The most distinctive feature of this site was a phenylalanine, a flat, greasy ring exposed on a helix of the target and ringed by lysines, a glutamate and other polar groups. A binder had to cover that ring while also answering the charges around it.

The target was Group-specific protein from Archaea, possibly only one domain of it: MTYLYHRVPEKLHGKILYPLNQLKEHYPKLYNEELSKYKGREHILKDKIPILNCLWGEVLHFSIVNPSNIYSALREAGSKIQGKTKWYKIDPKKLDKNKAVIYSYESKEFTDKDFEKYSIEKLDTYRELPIKAKEYYKFSFHNGKKPLLFQFVPHVLYNSSLNVEDLEIVEIE
The starting binder was a minibinder of 76 residues: NNDDDDDDEVFYKLQFIFIDLVVSDLSIEEKVEQLTEAAREYLSNEELVKEIIEQFKKYKKGEPMKAFKEILKRAN

Here is the predicted structure of the unmutated complex.
Amino acid sequence: MTYLYHRVPEKLHGKILYPLNQLKEHYPKLYNEELSKYKGREHILKDKIPILNCLWGEVLHFSIVNPSNIYSALREAGSKIQGKTKWYKIDPKKLDKNKAVIYSYESKEFTDKDFEKYSIEKLDTYRELPIKAKEYYKFSFHNGKKPLLFQFVPHVLYNSSLNVEDLEIVEIE
Amino acid sequence: NNDDDDDDEVFYKLQFIFIDLVVSDLSIEEKVEQLTEAAREYLSNEELVKEIIEQFKKYKKGEPMKAFKEILKRAN
């Protein structure tokens, strides 16, 4: 069974994860921190997500790839990252299928071709960290550049908030 | 300027083209042709273009390669 993963926010004290567009109203300080991740690329927040017909800033982002595989690949590429991080481990059956889409993230540029209808059965095809992501990490570290950890990593995009009160939390190194 | 690496659009564009070609099913000759054309879009110095192609060929053979940022520093 393929699970979905979302980082446990260090400052989330409530029981609900909010997409960025809803976060401002509920947690203004956390909103500013999350918004700062888009510095220099703010236009991405207005990209329209196919199938869902919503904006990039209106969805939660869940990794289909277990972050342990990402950390392992980063270390193989030359990262000296140490320590453990906490992640919600999410049963994909908990998502409303009418609000979810699979984003393969195969392309560097935003393209409709990378999106497909949400299907729990198809999640298994995206479970492994893609070779392109591994090559991207290697090339980045070889050039003294810090890679974006989730570049080329398949995700589920979810046009809703998510109650995380009863979700399993795992520590991943 | 602490943001110089983050503002290097030429490096990042060439990086992604390089990676796309590495994982593609194209022949080595076709990969070299496409990388050459892409590098020429950003670099006027043909010696630097040839160096980028040489590094791609080394990478495909599993040989040590020179970092792209060192090659691009000479593109001024």
């Amino acid at each position: 069974m393929t699970y979905l993963y979302h980082r446990v926010p260090e400052k989330l004290h409530g029981k609900i994860l909010y997409p960025l567009n809803q976060l401002k109203e509920h947690y203004p300080k956390l909103y500013n921190e999350e918004l700062s991740k888009y510095k220099g690329r703010e236009h991405i927040l207005k990209d329209k997500i196919p199938i869902l017909n919503c904006l990039w800033g209106e969805v939660l982002h869940f990794s289909i790839v277990n972050p342990s595989n990402i950390y392992s690949a980063l270390r193989e590429a030359g990262s000296k990252i140490q320590g453990k991080t906490k992640w919600y481990k999410i049963d994909p059956k908990k998502l409303d299928k009418n609000k979810a889409v699979i984003y393969s993230y195969e392309s560097k540029e935003f393209t409709d071709k990378d999106f497909e209808k949400y299907s729990i059965e198809k999640l298994d095809t995206y479970r492994e960290l893609p070779i392109k992501a591994k090559e991207y990490y290697k090339f980045s570290f070889h050039n003294g550049k810090k890679p974006l950890l989730f570049q080329f990593v398949p995700h589920v995009l979810y046009n809703s908030s998510l109650n995380v009160e009863d979700l399993e939390i795992v520590e991943i190194e | 300027n602490n943001d110089d690496d983050d503002d290097d659009e030429v490096f990042y564009k060439l990086q992604f083209i390089f990676i796309d070609l590495v994982v593609s099913d194209l022949s080595i000759e076709e990969k070299v042709e496409q990388l050459t054309e892409a590098a020429r879009e950003y670099l006027s110095n043909e010696e630097l273009v040839k160096e980028i192609i040489e590094q791609f060929k080394k990478y495909k053979k599993g040989e040590p390669m020179k970092a792209f940022k060192e090659i691009l520093k000479r593109a001024n």

The phenylalanine was the target's Phe139. Around it, on the target's helices, lay Ile131, Lys132, Glu135, Tyr136, Lys138, Ser140, His142 and Asn143, with Lys108, Lys145, Gln151 and Phe152 on nearby loops. The starting binder covered the site with its first helix, where Phe11, Gln15, Phe18 and Ile19 all met Phe139, and with a second patch made of a loop (Tyr59, Met65, Ala67) and the start of its last helix (Phe68, Lys69). Every structure here was a model, and each verdict on binding, better, worse or unchanged, was likewise computed, not measured at the bench.

The first variant carried aspartate 20 to serine. Asp20 sat on the binder's first helix and formed a salt bridge with the target's Lys132. The variant was predicted to bind far worse, and the working design stayed as it was. The model gave no trustworthy position for Ser20, so no new contact could be read. The likely reason was charge: serine is neutral and could not replace the ionic partner of a lysine.

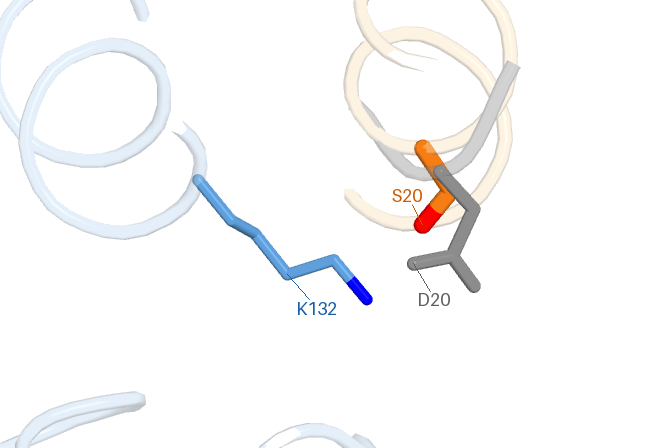
Aspartate 20 to serine, with the variant laid onto the earlier design's pose: old side chain gray, new one orange, the target's Lys132 blue. Here and below, any dashes link polar atoms that lie close in one sampled model; only those that persist from model to model count as bonds in the text.

Next came alanine 67 to glycine, in the binder's loop just before the last helix, where Ala67 packed against the target's Asn143. In silico the variant performed about the same as the working design, which was kept. Gly67 made only a marginal contact with Asn143, while the binder's Ile19 now packed on Lys132 and its Met65 on Phe139. Alanine's side chain is a single methyl group, so there was probably little to lose by removing it.

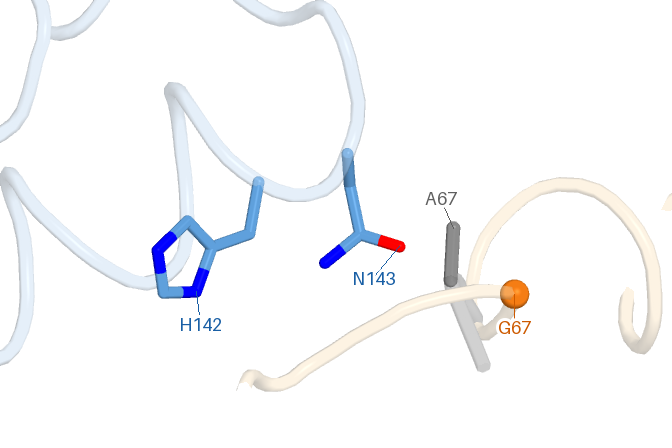
Alanine 67 to glycine, with the target's His142 and Asn143.

The third variant had phenylalanine 11 to tryptophan. Near the start of the first helix, Phe11 packed on the target's Phe139, Asn143 and Lys145. The modelled interaction became weaker, and the mutation was not kept. Trp11 held no lasting contact with the target. Neighbors shifted too: Gln15 lost Tyr136 and its hydrogen bond to Ser140, and Ile19 lost Glu135, though Tyr12 gained Lys108. Tryptophan is larger than phenylalanine, and its extra bulk may not have fitted here.

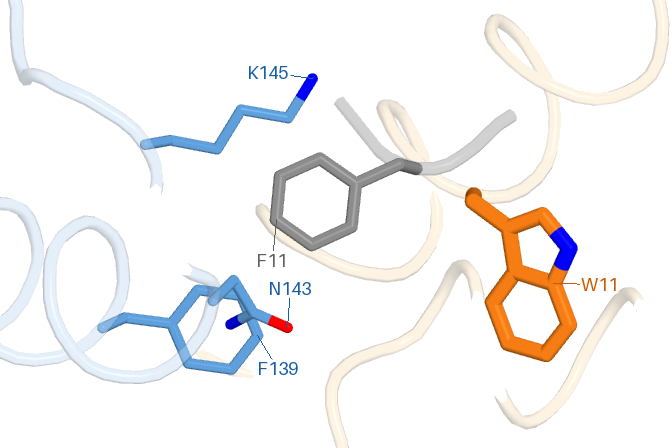
Phenylalanine 11 to tryptophan, with the target's Phe139, Asn143 and Lys145.

Phenylalanine 18 to leucine followed. Phe18, also on the first helix, packed on the target's Phe139, ring near ring. This mutation was computed to be unfavorable, so Phe18 remained. Leu18 was not placed with any confidence, which left the contacts silent. One plausible reading was that leucine gave up the aromatic character of phenylalanine while still being a bulky side chain.

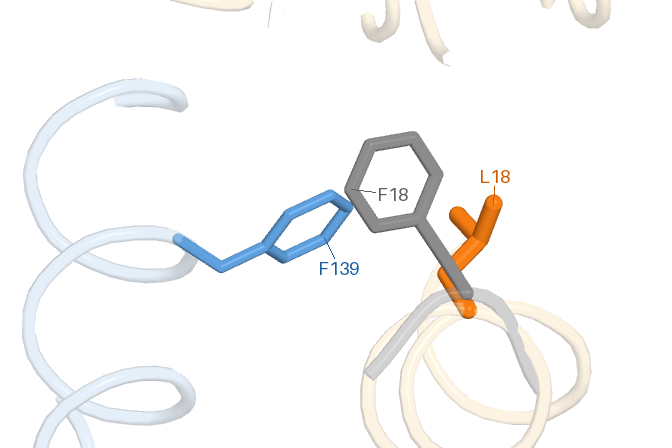
Phenylalanine 18 to leucine, with the target's Phe139.

The fifth variant changed phenylalanine 68 to methionine. Phe68 opened the binder's last helix, packing its side chain on Phe139 and using its backbone for a hydrogen bond to Asn143. No real change in binding was predicted, and the working design was retained. Met68 kept both the packing and the backbone hydrogen bond. Methionine is also large and hydrophobic, which probably explains why the exchange cost so little.

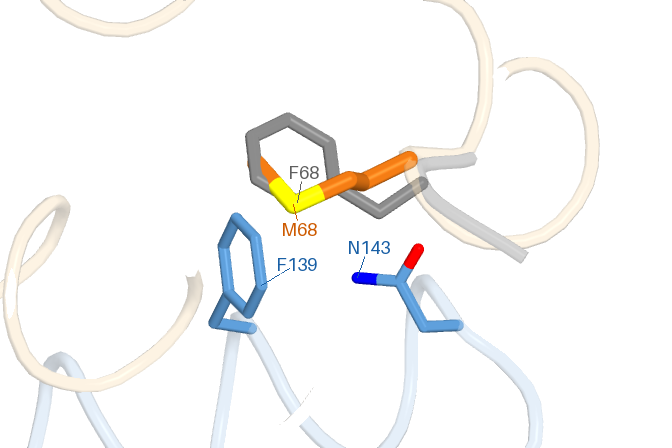
Phenylalanine 68 to methionine, with the target's Phe139 and Asn143.

Then came phenylalanine 16 to lysine. Phe16 pointed from the first helix toward a different part of the site, where it packed on the target's Lys108, Tyr136, Gln151 and Phe152. The variant underperformed the working design in silico and was set aside. Lys16 had no reliable modelled position. A positive charge was a poor match for a pocket with its own lysine and two aromatic rings, and that mismatch may account for the loss.

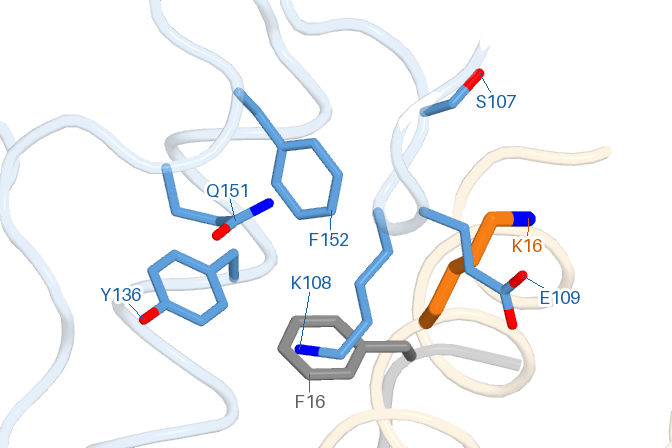
Phenylalanine 16 to lysine, with the target's Ser107, Lys108, Glu109, Tyr136, Gln151 and Phe152.

Position 20 returned with aspartate 20 to asparagine, again starting from the salt bridge to the target's Lys132. A predicted loss followed, plain but not as large as the one serine had brought, and Asp20 stayed. Asn20 made a hydrogen bond to Lys132, while the binder's Phe16 lost its packing on Tyr136. Asparagine has nearly the shape of aspartate but no charge, so the missing charge was again the probable cause.

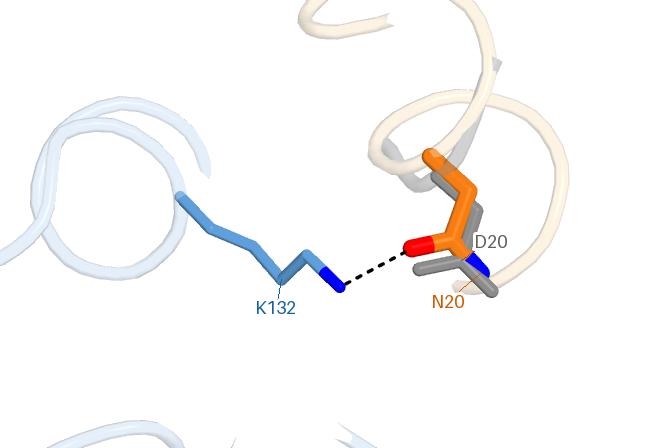
Aspartate 20 to asparagine, with the target's Lys132.

The eighth variant changed phenylalanine 18 to alanine, at the position where the binder's side chain packed on Phe139. This one was predicted to bind better, and it became the new working design. Ala18 still packed on Phe139, and Met65 now reached that ring as well. In exchange, Phe11 lost Phe139, Gln15 lost Tyr136 and Ile19 lost Glu135. Perhaps space was tight here: alanine is small enough to relieve crowding, whereas leucine had given up the aromatic ring without becoming small.

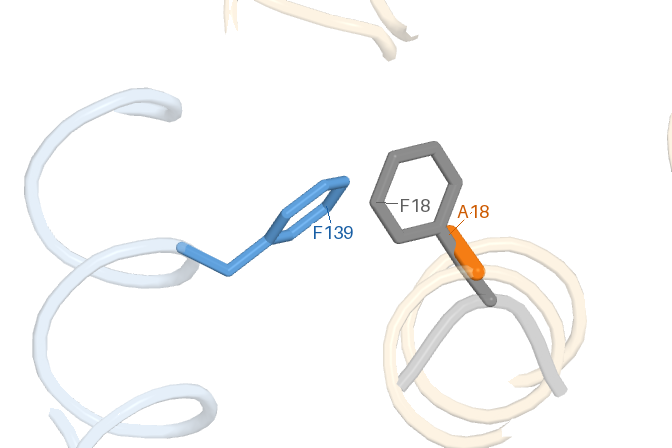
Phenylalanine 18 to alanine, with the target's Phe139.

Built on that design, the next variant carried valine 23 to serine. Val23 lay further along the first helix and packed on the target's Ile131, Lys132 and Glu135. The modelled interaction grew much weaker, and valine was kept. Ser23 could not be placed with confidence. Serine is smaller and more polar than valine, so it probably could not supply the same hydrophobic cover.

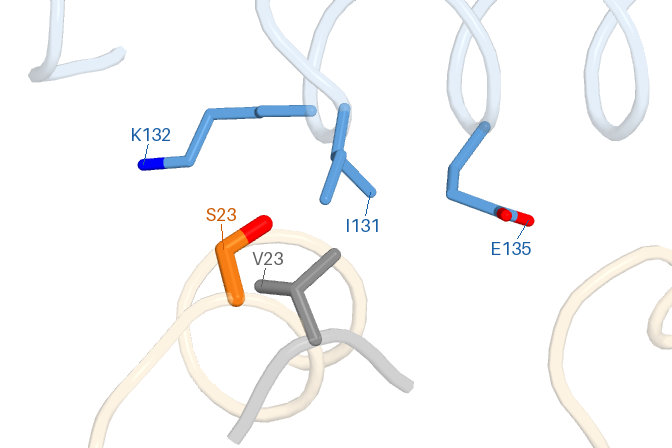
Valine 23 to serine, with the target's Ile131, Lys132 and Glu135.

Alanine 67 to arginine came next, in the loop where Ala67 touched the target's Asn143. The mutation was computed to be strongly unfavorable, and the working design did not change. The model was unsure where Arg67 went. Size offered the simplest explanation: removing the methyl group had mattered little, but a long side chain may have had no room.

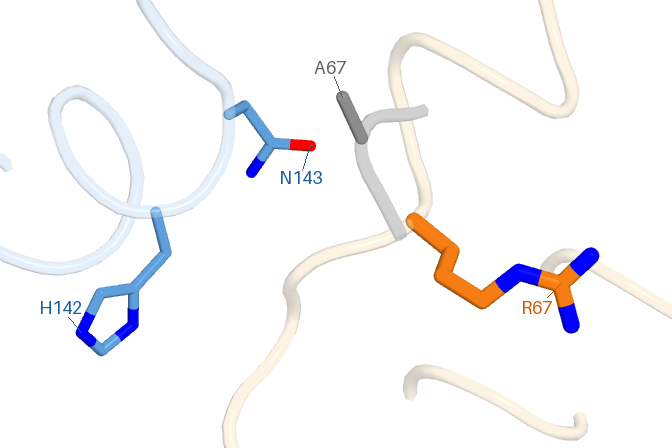
Alanine 67 to arginine, with the target's His142 and Asn143.

The following variant had phenylalanine 68 to histidine, replacing the ring that packed on Phe139 above a backbone hydrogen bond to Asn143. It was predicted to bind worse and was not carried forward. His68 kept no stable contact with the target, and the whole binder shifted. Tyr12 moved onto Leu148, Ile17 onto Lys108 and Ile19 onto Glu135, while Asp8 lost its salt bridge with Lys145, Phe11 lost Asn143 and Val22 lost Glu135. Histidine is aromatic but much more polar than phenylalanine or methionine, which likely made it a weaker partner for Phe139.

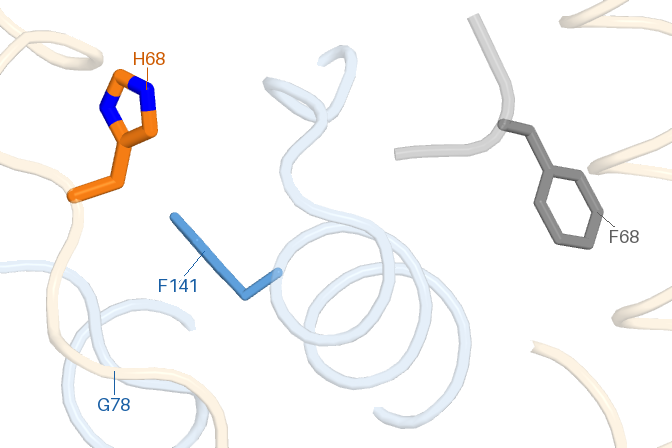
Phenylalanine 68 to histidine, with the old binder laid onto the new pose and the target's Gly78 and Phe141.

Tyrosine 59 to histidine was the next mutation. In the working design this loop residue hydrogen-bonded to the target's Glu135, including its backbone, and packed on Lys138, Phe139 and His142. The variant underperformed in silico, so Tyr59 was retained. His59 kept a hydrogen bond to Glu135 and packing on Lys138 and Phe139, but lost the bond to the Glu135 backbone and the contact with His142; Ile19 gained Glu135. Histidine is smaller than tyrosine, and this shorter reach may explain the missing contacts.

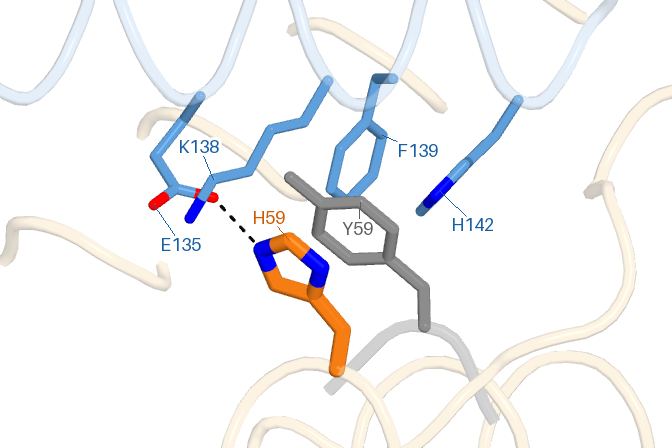
Tyrosine 59 to histidine, with the target's Glu135, Lys138, Phe139 and His142.

The loop's methionine 65 was then changed to leucine. Met65 packed on the target's Phe139 and His142. A large predicted loss resulted, and methionine stayed. Leu65 still packed on Phe139 but no longer on His142, and Tyr59 also lost His142, while Tyr12 gained Lys145. Both side chains are hydrophobic and similar in size, so the contacts did not explain so steep a drop.

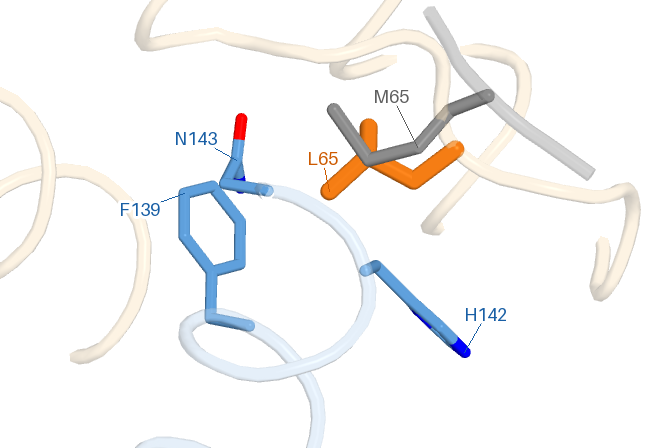
Methionine 65 to leucine, with the target's Phe139, His142 and Asn143.

In the next variant, glutamine 15 became methionine. Gln15, in the middle of the first helix, packed on the target's Phe139 and hydrogen-bonded to Ser140. The modelled interaction became stronger, and Met15 entered the working design alongside Ala18. Met15 packed on both Tyr136 and Phe139, and the hydrogen bond to Ser140 was gone. A hydrophobic side chain probably suited these two aromatic rings better than a polar amide did.

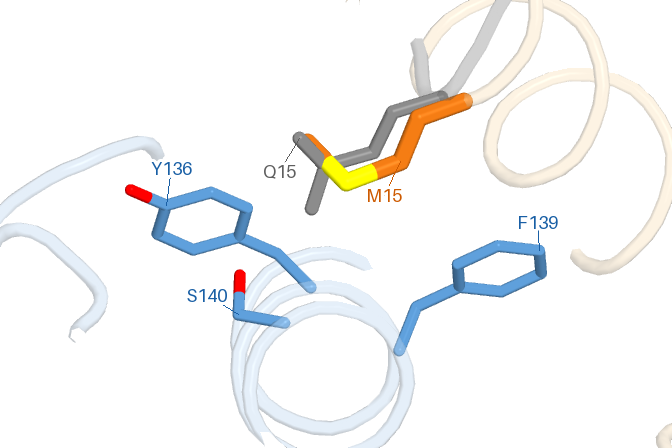
Glutamine 15 to methionine, with the target's Tyr136, Phe139 and Ser140.

Tyrosine 59 to aspartate brought the series back to the loop residue that hydrogen-bonded to Glu135 and packed on Lys138, Phe139 and His142. This variant was predicted to bind far worse, and the working design stood. Asp59 kept no dependable contact with the target. Ala18 and Phe68 both lost Phe139 and Ala67 lost Asn143, while Lys69 gained Asn143. Aspartate carries the same negative charge as Glu135, so repulsion was a likely cause.

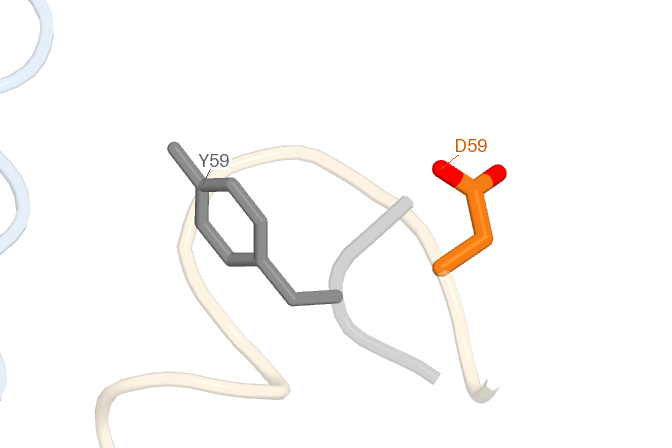
Tyrosine 59 to aspartate, with the old binder laid onto the new pose; no target residue lay close enough to be drawn.

Next, aspartate 20 was changed to glutamine, once more at the salt bridge with the target's Lys132. In silico it fell far short of the working design, and Asp20 was kept. Gln20 had no position the model could stand behind. Like serine and asparagine, glutamine is neutral, which again pointed to the lost charge.

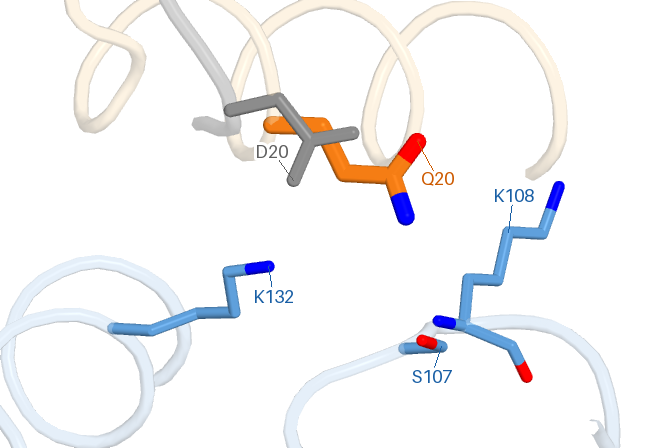
Aspartate 20 to glutamine, with the target's Ser107, Lys108 and Lys132.

Alanine 67 to valine was the following mutation, at the spot where alanine packed on Asn143. It was computed to be very unfavorable and was dropped. Val67 still packed on Asn143, but Tyr59 lost its hydrogen bond to the backbone of Glu135. Valine is only modestly larger than alanine, so the result fitted the idea of a tight space.

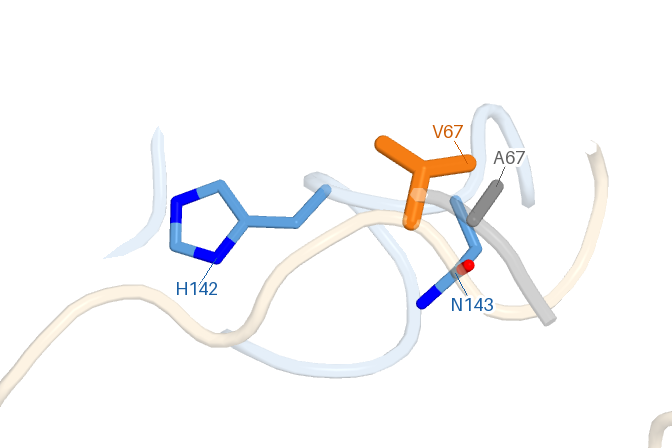
Alanine 67 to valine, with the target's His142 and Asn143.

Another variant at the loop had methionine 65 to proline, replacing the side chain that packed on the target's Phe139 and His142. A large predicted gain followed, and Pro65 joined the working design. Pro65 packed on Phe139, and its backbone hydrogen-bonded to Asn143. Phe11 regained Phe139, Ile19 gained Glu135, and the backbone of Gly62 hydrogen-bonded to Glu135. Val22 lost Glu135, and Tyr59 lost Lys138 and the bond to the Glu135 backbone. Proline's ring restricts its own backbone, so a stiffer loop may have helped, something leucine could not offer.

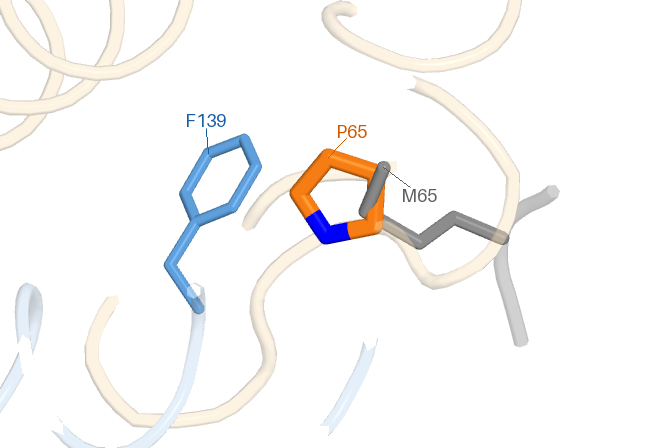
Methionine 65 to proline, with the old binder laid onto the new pose and the target's Phe139.

That variant ended the series and was the best design overall. It differed from the starting binder by alanine 18, methionine 15 and proline 65, and it was predicted to bind far better than the start.

The final binder sequence was: NNDDDDDDEVFYKLMFIAIDLVVSDLSIEEKVEQLTEAAREYLSNEELVKEIIEQFKKYKKGEPPKAFKEILKRAN

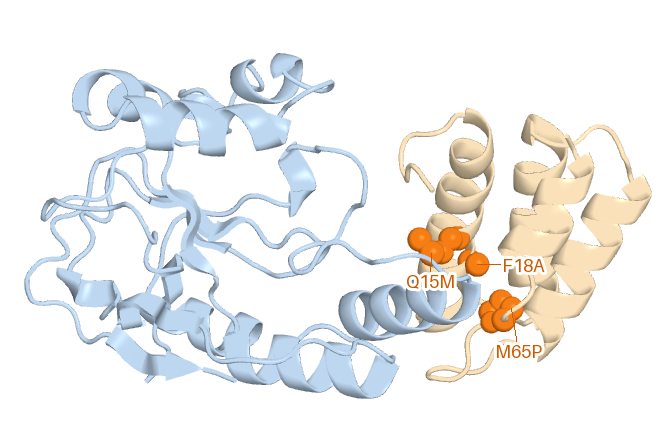
The whole final complex, with the target pale blue, the binder pale orange and the side chains that differ from the start shown as orange spheres.

Taken together, the predictions favored a binder that surrounded Phe139 with hydrophobic side chains and kept a few precise polar contacts at the edges. On the first helix, position 15 favored methionine over glutamine, resting on Tyr136 and Phe139. Position 18 favored a small alanine; phenylalanine was workable, and leucine was worse than either. Position 11 favored phenylalanine over tryptophan, position 16 favored phenylalanine over lysine, and position 23 favored valine over serine, though each of these rested on a single comparison.

Position 20 gave the most consistent lesson. Aspartate paired with Lys132, and all three neutral replacements were predicted to be worse, even asparagine, which kept a hydrogen bond. A negative charge was what this lysine appeared to want.

In the second patch, position 59 favored tyrosine, which combined a hydrogen bond to Glu135 with packing on Phe139; histidine was worse and aspartate far worse. Position 67 favored something very small, with alanine and glycine about equal and valine and arginine far worse. Position 68 accepted phenylalanine or methionine but not the more polar histidine. Position 65 strongly favored proline, although the reason remained uncertain, because leucine failed while keeping its contact with Phe139.

The things to avoid were therefore a neutral residue facing Lys132, a negative charge beside Glu135, a positive charge near Lys108, polar side chains where the binder covered hydrophobic surface, and added bulk at position 67. The gains at 18, 15 and 65 were each predicted on top of the ones before, so how much any of them would give alone in the starting binder was left open, as was whether any of these designs binds in reality.